The target is a phage tail assembly protein from Sphingomonadaceae.

Target sequence: MTDATVTLDEPIVRGEQKISTLGLRRPKSGELRGLSMIDLVQLKVDAVHELLPRITVPPLIMAEVHDLSPADMFKLSTEIAGFFLPKESAASPNA

Starting antibody Fv, numbered sequentially along each chain: VH: EVQLQESGPSLVKPSQTLSLTCSVTGDSITRDLWSWIRKFPGNKLEYMGYIYGDGSTYYHPSLKSRISITRDTSKNQYYLQLNSVTTEDTATYYCAREHDPYWGQGTSVTVSS VL: DIVLTQSPATLSVTPGDSVSLSCRASQSVSTSLHWYQQKSHESPRLLIKYASRSVSGIPSRFSGSGSGTDFTLSINSVETEDFGMYFCQQGYYRNFTFGGGTKLEIK

Co-folded model of the target and the binder:
Amino acid sequence: MTDATVTLDEPIVRGEQKISTLGLRRPKSGELRGLSMIDLVQLKVDAVHELLPRITVPPLIMAEVHDLSPADMFKLSTEIAGFFLPKESAASPNA
Amino acid sequence: EVQLQESGPSLVKPSQTLSLTCSVTGDSITRDLWSWIRKFPGNKLEYMGYIYGDGSTYYHPSLKSRISITRDTSKNQYYLQLNSVTTEDTATYYCAREHDPYWGQGTSVTVSS
Amino acid sequence: DIVLTQSPATLSVTPGDSVSLSCRASQSVSTSLHWYQQKSHESPRLLIKYASRSVSGIPSRFSGSGSGTDFTLSINSVETEDFGMYFCQQGYYRNFTFGGGTKLEIK
């Protein structure tokens, strides 16, 4: 069900539950409606915030998304940006 | 295109269980967040609860003792059960996808003797 | 629960007037505040997402502003099809809530 996995530096706490690992699902193009693909590729925080509740496993709520550490936000943002790479570009080193 | 449609009885007697079905086409209920929402006479809207793409649920605290939301991923359907209904549960019931939202047309349910 | 208080409860206007509808949250919801329109016998329709972001297919006369606890929906030059109910909805916390609504009606 997930296309990427991110280990969080700062686990998300839900009462007694801790979430230390998030799955990310690759969105279909229709799921990006209302979002800018260039903003997502450029790691724009507002765009990443709007997408994360749609594609995280377990699904995050916006309060949790807003509370992500900068390092965790960066990890998630770069995984998302990677979803836009064509297969040919994915073979390139340091892309 | 994403479509949601509610189905179930329009009349339920007090103390019985209200059971509704949401049939979803054009998307998978294993993605996103799927809700049940109701609109009371007097135009008040209330979230009842959600089922997440992973199958976990969240229920409004005021309904927690009476509500159950389940699904059948093979039929791409999710369900509402509300136990021990009273006349105060008379409402129009909607199912909806939450992000980039699509709503069903709604189904009117009257709780009466 | 986050209470969303909408005012006024009813707003009577003539087509062509410009109006503002208020939504106040009992605690901050950041920009996770959305506006819906519901006409008689229809399902709610999303007008504005995340306080101020446009939604495809919604006329540009609808706009939103605010963050935190105070939010405004503005309708520039109301048209006859705009009459109906307007609801704000917060999606910041897990327990999503709606405001009580504002009825926009013809004077």
């Amino acid at each position: 069900m997930t296309d990427a996995t991110v280990t969080l530096d700062e686990p998300i706490v839900r009462g007694e539950q801790k979430i230390s690992t998030l799955g990310l699902r690759r969105p279909k193009s229709g799921e990006l409606r209302g979002l800018s693909m260039i903003d997502l590729v450029q790691l724009k925080v507002d765009a990443v915030h709007e997408l994360l509740p749609r594609i995280t496993v377990p699904p995050l709520i916006m309060a949790e998304v807003h509370d992500l550490s900068p390092a965790d936000m960066f990890k998630l943002s770069t995984e998302i940006a990677g979803f836009f790479l064509p297969k040919e570009s994915a073979a390139s080193p340091n892309a | 295109e994403v479509q949601l449609q509610e189905s179930g009885p329009s009349l339920v007697k007090p103390s019985q269980t209200l059971s509704l079905t949401c049939s979803v086409t054009g998307d998978s209920i294993t993605r996103d967040l799927w809700s049940w929402i109701r609109k009371f006479p007097g135009n008040k809207l209330e979230y009842m609860g959600y089922i997440y793409g992973d199958g976990s649920t969240y229920y409004h605290p005021s309904l927690k003792s009476r509500i159950s939301i389940t699904r059948d991923t093979s039929k791409n359907q999710y369900y509402l059960q509300l136990n021990s209904v009273t006349t105060e549960d008379t409402a129009t019931y909607y199912c909806a996808r939450e992000h980039d939202p699509y709503w069903g047309q709604g189904t009117s349910v009257t709780v009466s003797s | 629960d986050i209470v969303l208080t909408q005012s006024p409860a009813t707003l009577s206007v003539t087509p062509g007037d410009s109006v503002s509808l208020s939504c106040r949250a009992s605690q901050s919801v950041s920009t996770s505040l959305h506006w819906y329109q519901q006409k008689s016998h229809e399902s709610p329709r999303l007008l504005i997402k995340y306080a101020s972001r446009s939604v495809s297919g919604i006329p540009s006369r609808f706009s939103g502003s605010g963050s935190g606890t105070d939010f405004t929906l503005s309708i520039n030059s109301v048209e006859t099809e705009d009459f109906g109910m307007y609801f704000c909805q917060q999606g910041y916390y897990r327990n999503f809530t709606f405001g009580g609504g504002t009825k926009l009606e013809i004077k």

All structures and binding outcomes here are computed from predicted interfaces, not measured.

## Step 1: heavy-chain 99

Q: Heavy-chain H99, in CDR-H3, packs against target P53 and R54. What does H99Y do?

A: Predicted affinity increases, and this design becomes the incumbent, the one to beat. Y99 keeps the R54 contact and its backbone hydrogen-bonds to target R33, which also gains a salt bridge with heavy-chain D27. The larger ring may seat the loop better.

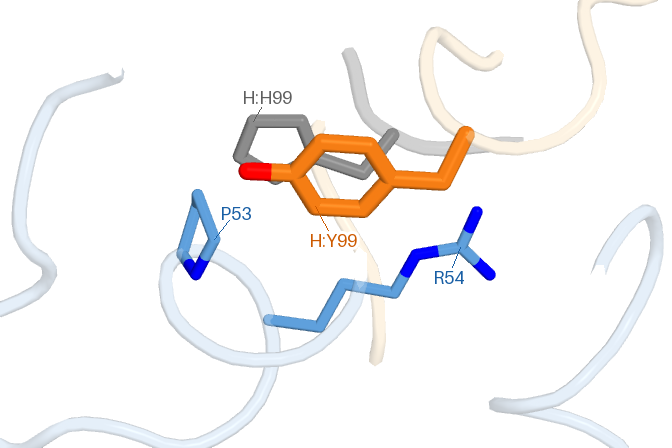
Heavy-chain H99Y with target P53 and R54, showing the old side chain in gray, the new in orange and target residues in blue. Throughout, dashed lines are the polar contacts of just the one model drawn; some don't hold up in repeat predictions, and the text doesn't count them.

## Step 2: light-chain 93

Q: Light-chain Y93, in CDR-L3, rests on target A63. How does Y93V fare?

A: Predicted affinity is about the same, so the incumbent stays. V93 only grazes target I61 and A63, suggesting that the tyrosine contributes little.

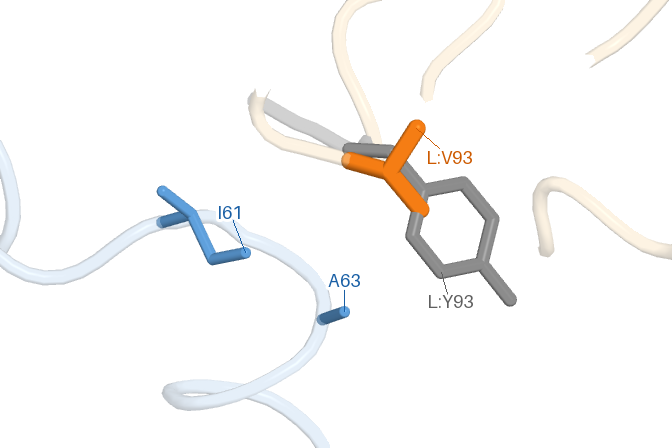
Light-chain Y93V with target I61 and A63.

## Step 3: four charged positions

Q: Heavy-chain D27 pairs with target R33, heavy-chain D100 packs on it, and heavy-chain R31 lies against target E31. Light-chain R53 bridges to target D46 and E50. What follows from heavy-chain D27N, R31K and D100G with light-chain R53V?

A: The calculation strongly disfavors the set. No reliable pose emerges, so new contacts cannot be read. Removing three charges that face opposite charges is a plausible cause.

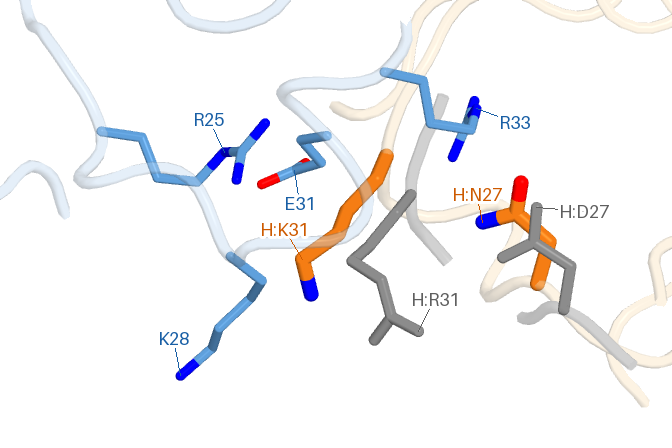
Heavy-chain R31K and D27N with target R25, K28, E31 and R33.

## Step 4: all three heavy-chain loops and CDR-L3

Q: Heavy-chain R31 touches target E31, heavy-chain G53 has no steady partner, and heavy-chain D100 touches target R33. Light-chain Y92 covers target M62, A63 and H66. What about heavy-chain R31E, G53S and D100E with light-chain Y92F?

A: The calculation favors them, and all four carry forward. Heavy-chain E31 packs on target K28 and hydrogen-bonds to S29 and the backbones of G30 and E31. Heavy-chain S53 hydrogen-bonds to target R25 and E31, while heavy-chain E100 and light-chain F92 keep their predecessors' contacts.

The new network may outweigh losses elsewhere, including light-chain K49's salt bridge to target E50, but no single substitution can be credited.

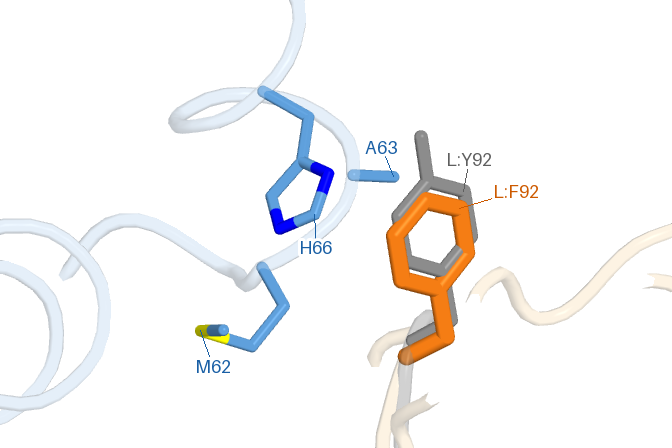
Light-chain Y92F with target M62, A63 and H66.

## Step 5: heavy-chain 97 and light-chain 50

Q: Heavy-chain R97, in CDR-H3, packs on target R33 despite their like charges. Light-chain Y50, in CDR-L2, packs on target E50. Do heavy-chain R97K and light-chain Y50W help or hurt?

A: They are expected to hurt badly, and the incumbent stands. W50 hydrogen-bonds to target E50 and reaches M62, but the pose shifts and heavy-chain E31 loses its hydrogen bonds. K97 stays near target R33 without packing on it, perhaps because lysine lacks arginine's flat, stackable end.

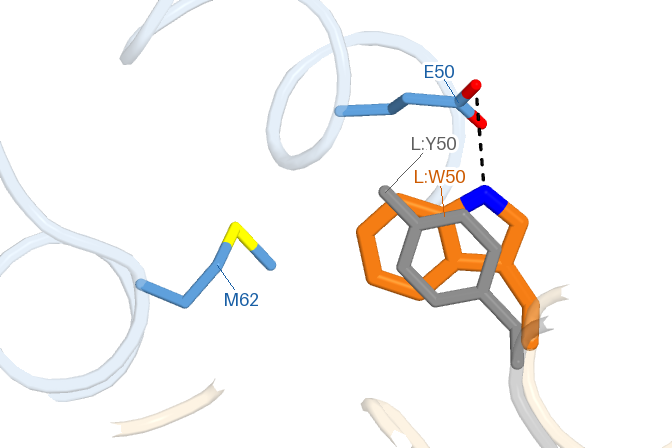
Light-chain Y50W with target E50 and M62.

## Step 6: heavy-chain 32 and light-chain 50

Q: Heavy-chain D32, in CDR-H1, forms a salt bridge with target R33, and light-chain Y50 lies on target E50. How do heavy-chain D32E and light-chain Y50Q compare?

A: Predicted affinity decreases. E32 keeps the bridge, but Q50 hardly reaches target E50 or M62, and heavy-chain E31 loses its bond to target S29. Either the missing ring or the longer acid could be responsible.

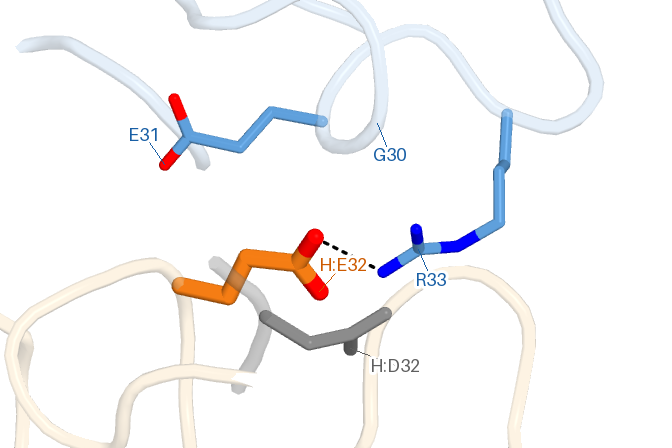
Heavy-chain D32E with target G30, E31 and R33.

## Step 7: heavy-chain 30

Q: Heavy-chain T30, in CDR-H1, brushes target K28. What does T30S do?

A: The calculation is essentially indifferent, and T30 stays. S30 hydrogen-bonds to K28 through its backbone, which needs no particular side chain.

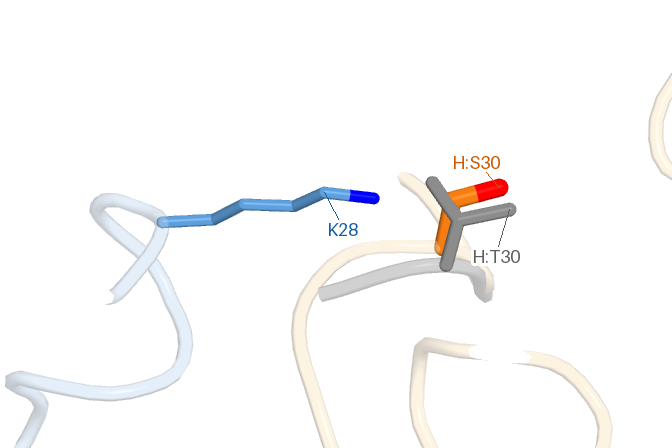
Heavy-chain T30S with target K28.

## Step 8: heavy-chain 97 and light-chain 92

Q: Heavy-chain R97 lies against target R33, and light-chain F92 against target M62, A63 and H66. What comes of heavy-chain R97H with light-chain F92Y?

A: Predicted affinity falls sharply. Y92 keeps the same contacts, whereas H97 leaves target R33 and only skims R54. The pose shifts, and heavy-chain E31 trades its hydrogen bonds for a salt bridge with target K28. Losing the arginine is the likelier cause, though it is not isolated.

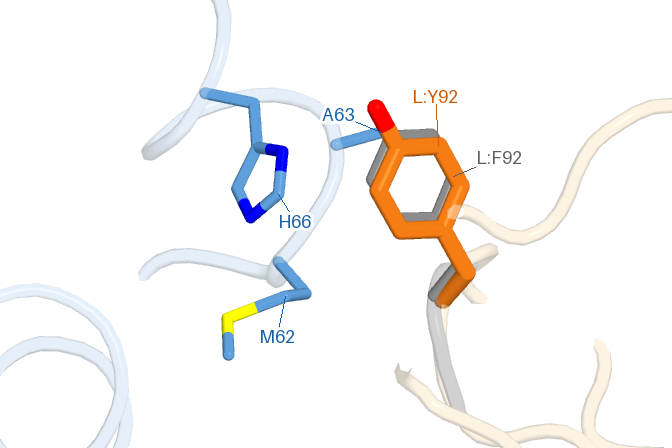
Light-chain F92Y with target M62, A63 and H66.

## Step 9: light-chain 50

Q: Light-chain Y50 packs on target E50. What does Y50W do alone?

A: Predicted affinity holds roughly level, leaving the incumbent in place. W50 packs on target E50 and M62. Since tryptophan is tolerated, the drop in step 5 probably stems from heavy-chain R97K, alone or in combination.

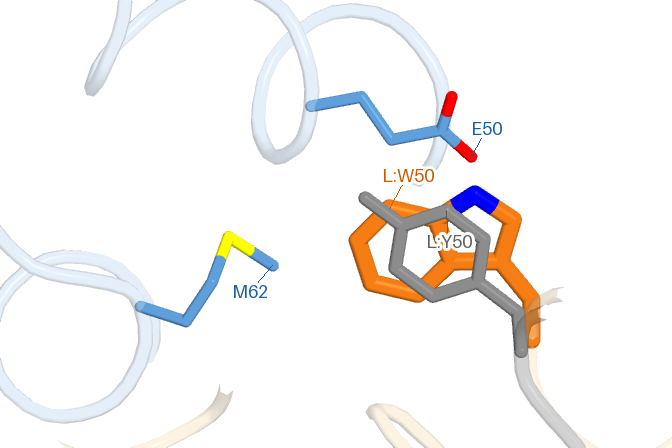
Light-chain Y50W with target E50 and M62.

## Step 10: the hydroxyl at light-chain 50

Q: Light-chain Y50F removes the hydroxyl from the ring lying on target E50. Does that matter?

A: The calculation finds little difference, and Y50 is retained. F50 still packs on E50, so the ring appears sufficient.

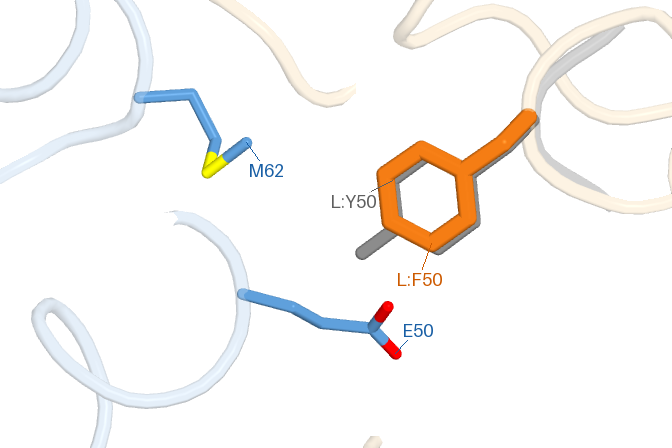
Light-chain Y50F with target E50 and M62.

## Step 11: heavy-chain 52 and light-chain 92

Q: Heavy-chain Y52, in CDR-H2, packs on target P59. Light-chain F92 covers target M62, A63 and H66, with a backbone hydrogen bond to A63. How do heavy-chain Y52L and light-chain F92P fare?

A: The pair is heavily disfavored by the calculation. L52 still touches target P59, but P92 keeps only M62. Proline has no backbone NH and restricts the loop, which may explain the lost bond. Heavy-chain E31 and R97 also lose contacts.

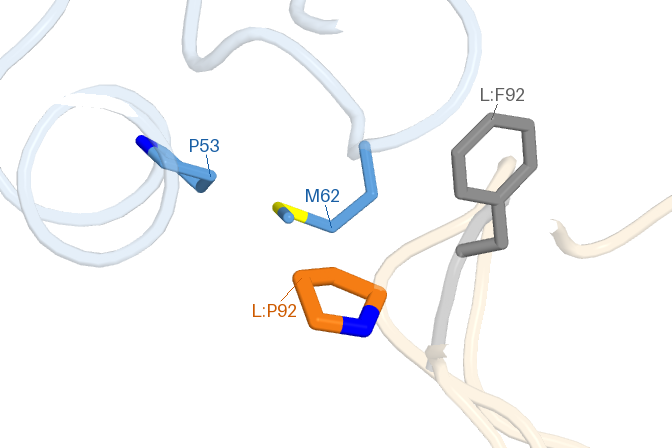
Light-chain F92P with target P53 and M62, the old binder laid onto the new pose.

## Step 12: ring size at heavy-chain 99

Q: Heavy-chain Y99 packs on target E31 and R54. What does Y99W bring?

A: It is expected to hurt. W99 touches the same residues, so the contacts do not explain the decline. The double ring may simply fit less well.

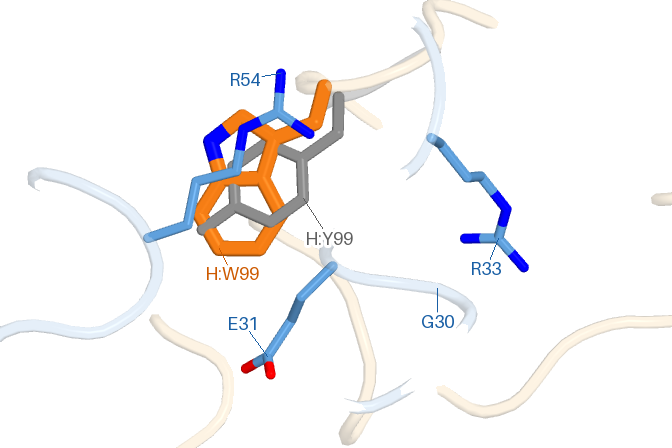
Heavy-chain Y99W with target G30, E31, R33 and R54.

## Step 13: three rings and an acid

Q: Heavy-chain E31 grips target residues 28 to 31, heavy-chain Y52 touches target P59, and heavy-chain Y99 touches target E31 and R54. Light-chain F92 covers target M62, A63 and H66. What about heavy-chain E31R, Y52R and Y99H with light-chain F92Y?

A: Predicted affinity drops steeply. Heavy-chain R31 lacks the bonds to target S29 and G30. R52 hydrogen-bonds to the target backbone at P53, R54 and T56, but sits near R25. H99 contacts target R33 and R54, and Y92 matches F92. Added positive charge against a basic surface may outweigh the new bonds.

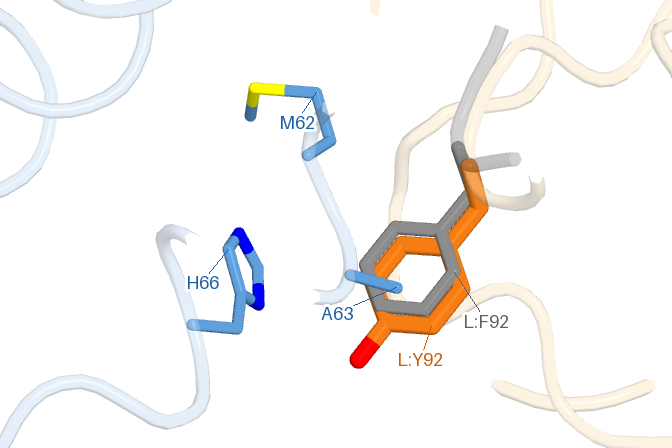
Light-chain F92Y with target M62, A63 and H66.

## Step 14: charges on both chains

Q: Heavy-chain T30 grazes target K28, and heavy-chain R97 packs on target R33. Light-chain Y50 packs on target E50, and light-chain R53 pairs with it. What follows from heavy-chain T30E and R97D with light-chain Y50K and R53K?

A: The calculation disfavors the combination. Light-chain K50 still packs on target E50, but light-chain K53 and heavy-chain D97 have no steady partners. Heavy-chain E30 just brushes target E31, and heavy-chain E31 again loses its hydrogen bonds. Complementary charge apparently achieves little without suitable reach and shape.

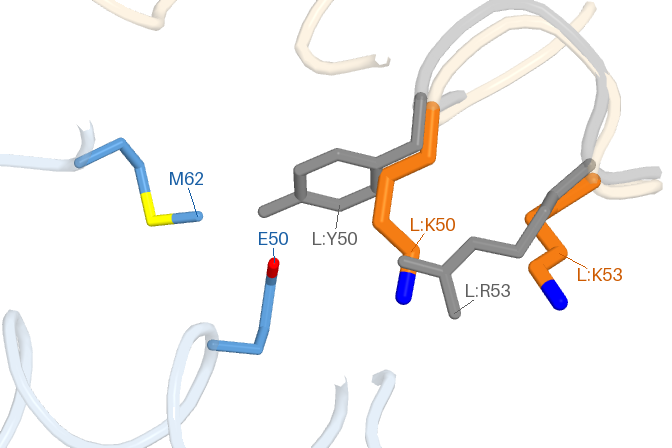
Light-chain Y50K and R53K with target E50 and M62.

## Step 15: heavy-chain 99 and light-chain 94

Q: Heavy-chain Y99 contacts target E31 and R54. Light-chain R94, in CDR-L3, packs on target I61 near the like-charged R14. How do heavy-chain Y99N and light-chain R94E fare?

A: A large loss of affinity is predicted. N99 retains only target R54. E94 keeps I61 and removes the like-charge pairing, but forms no salt bridge. The missing ring is a plausible cause, although R94E may contribute.

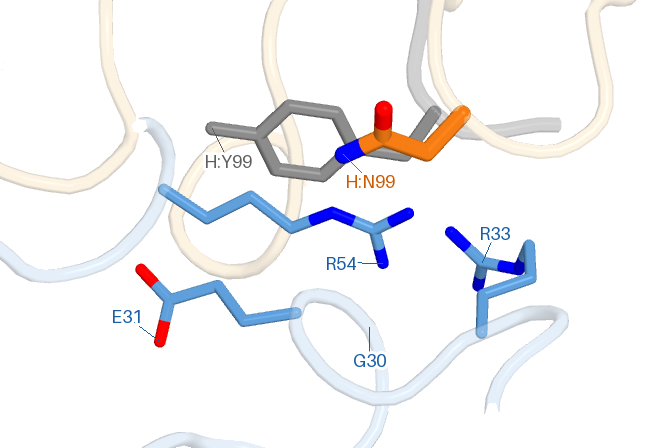
Heavy-chain Y99N with target G30, E31, R33 and R54.

## Step 16: CDR-H1, CDR-H2 and CDR-L3

Q: Heavy-chain T30 skims target K28, heavy-chain D32 pairs with target R33, and heavy-chain S53 bonds to target R25 and E31. Light-chain F92 spans target M62, A63 and H66. What do heavy-chain T30S, D32E and S53L with light-chain F92L do?

A: They are expected to hurt greatly. S30 still skims target K28 and E32 keeps its bridge, but L53 replaces hydrogen bonds with packing on target K28 and E31. L92 misses target H66, and heavy-chain E31 loses much of its network. T30S was neutral alone, so suspicion falls on the others, especially a hydrophobic leucine among charged residues.

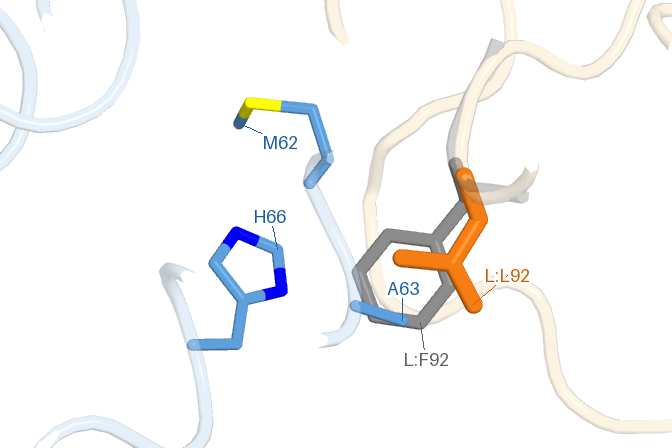
Light-chain F92L with target M62, A63 and H66.

## Step 17: light-chain 93 and 96

Q: In CDR-L3, light-chain Y93 rests on target A63, and light-chain F96 has no steady target contact. What comes of Y93W with F96L?

A: Predicted affinity increases, making this the incumbent. W93 packs on target A63 and L96 remains out of steady contact, so the contacts do not account for the gain. A broader ring or a better-settled loop could each contribute.

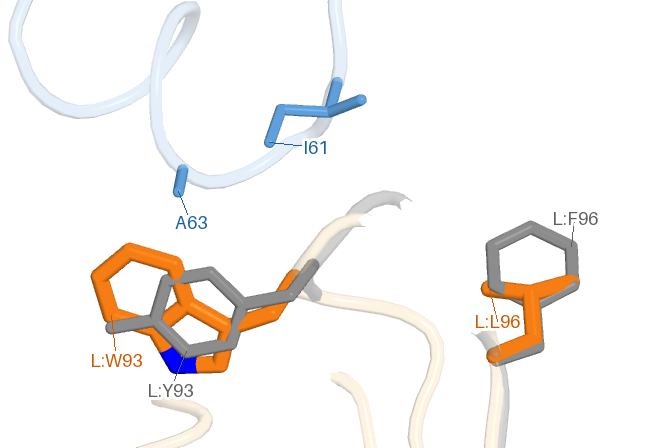
Light-chain Y93W and F96L with target I61 and A63.

## Step 18: CDR-H2 and CDR-H3

Q: On the heavy chain, S53 bonds to target R25 and E31, D54 grazes target R25, Y99 packs on target E31 and R54, and E100 on target R33. What about S53T, D54S, Y99R and E100P?

A: The calculation strongly disfavors them and yields no dependable pose. Removing two acids and adding an arginine near target arginines may cause repulsion, and proline may distort CDR-H3.

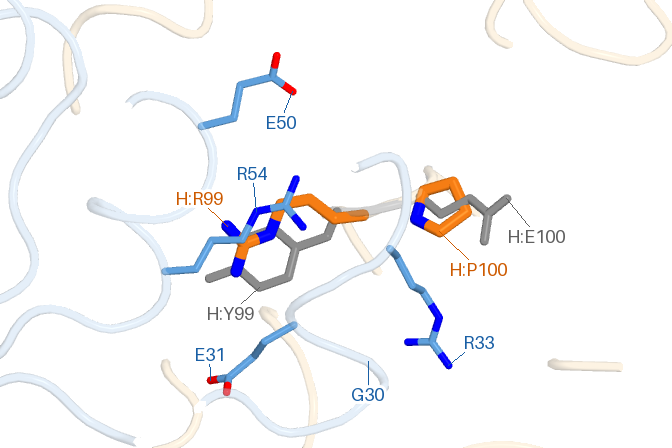
Heavy-chain Y99R and E100P with target G30, E31, R33, E50 and R54, the variant laid onto the earlier design's pose.

## What the predictions favor

The best design comes from step 17, with a confidently modelled interface and far higher predicted affinity than the start. It carries heavy-chain R31E, G53S, H99Y and D100E, and light-chain Y92F, Y93W and F96L.

Final sequence: VH: EVQLQESGPSLVKPSQTLSLTCSVTGDSITEDLWSWIRKFPGNKLEYMGYIYSDGSTYYHPSLKSRISITRDTSKNQYYLQLNSVTTEDTATYYCAREYEPYWGQGTSVTVSS VL: DIVLTQSPATLSVTPGDSVSLSCRASQSVSTSLHWYQQKSHESPRLLIKYASRSVSGIPSRFSGSGSGTDFTLSINSVETEDFGMYFCQQGFWRNLTFGGGTKLEIK

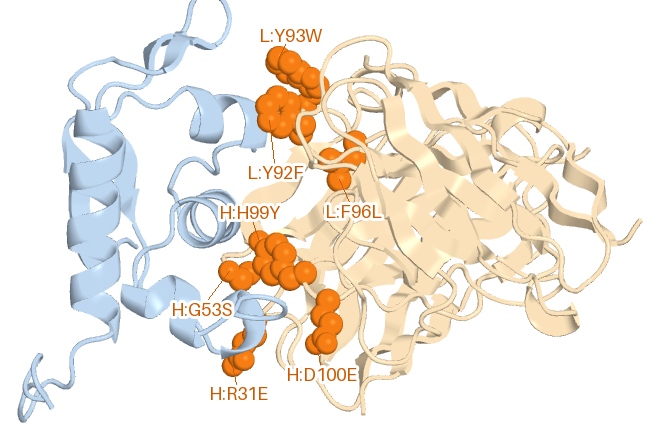
The final complex, with the target pale blue, the binder pale orange and side chains that differ from the start as orange spheres.

Around target residues 25 to 33, the predictions favor acids and small polar groups on the heavy chain: E31 for the hydrogen-bond network, S53 for target R25 and E31, and D27, D32 and E100 around target R33. Heavy-chain R97 seems worth keeping despite its charge, since every variant replacing it scores worse, though none does so alone.

Elsewhere they favor aromatic packing. Tyrosine at heavy-chain 99, against target E31 and R54, does better than histidine or tryptophan. Heavy-chain Y52 covers target P59, and light-chain F92 spans target M62, A63 and H66, with W93 alongside. Target E50 accepts tyrosine, phenylalanine or tryptophan at light-chain 50, while light-chain R53 supplies a salt bridge.

The calculations argue against stripping acids or adding positive charge near the target's basic patch, placing proline in these contact loops, and losing the rings at heavy-chain 99 or light-chain 92. These warnings rest largely on combined substitutions, so they are less certain for any one position.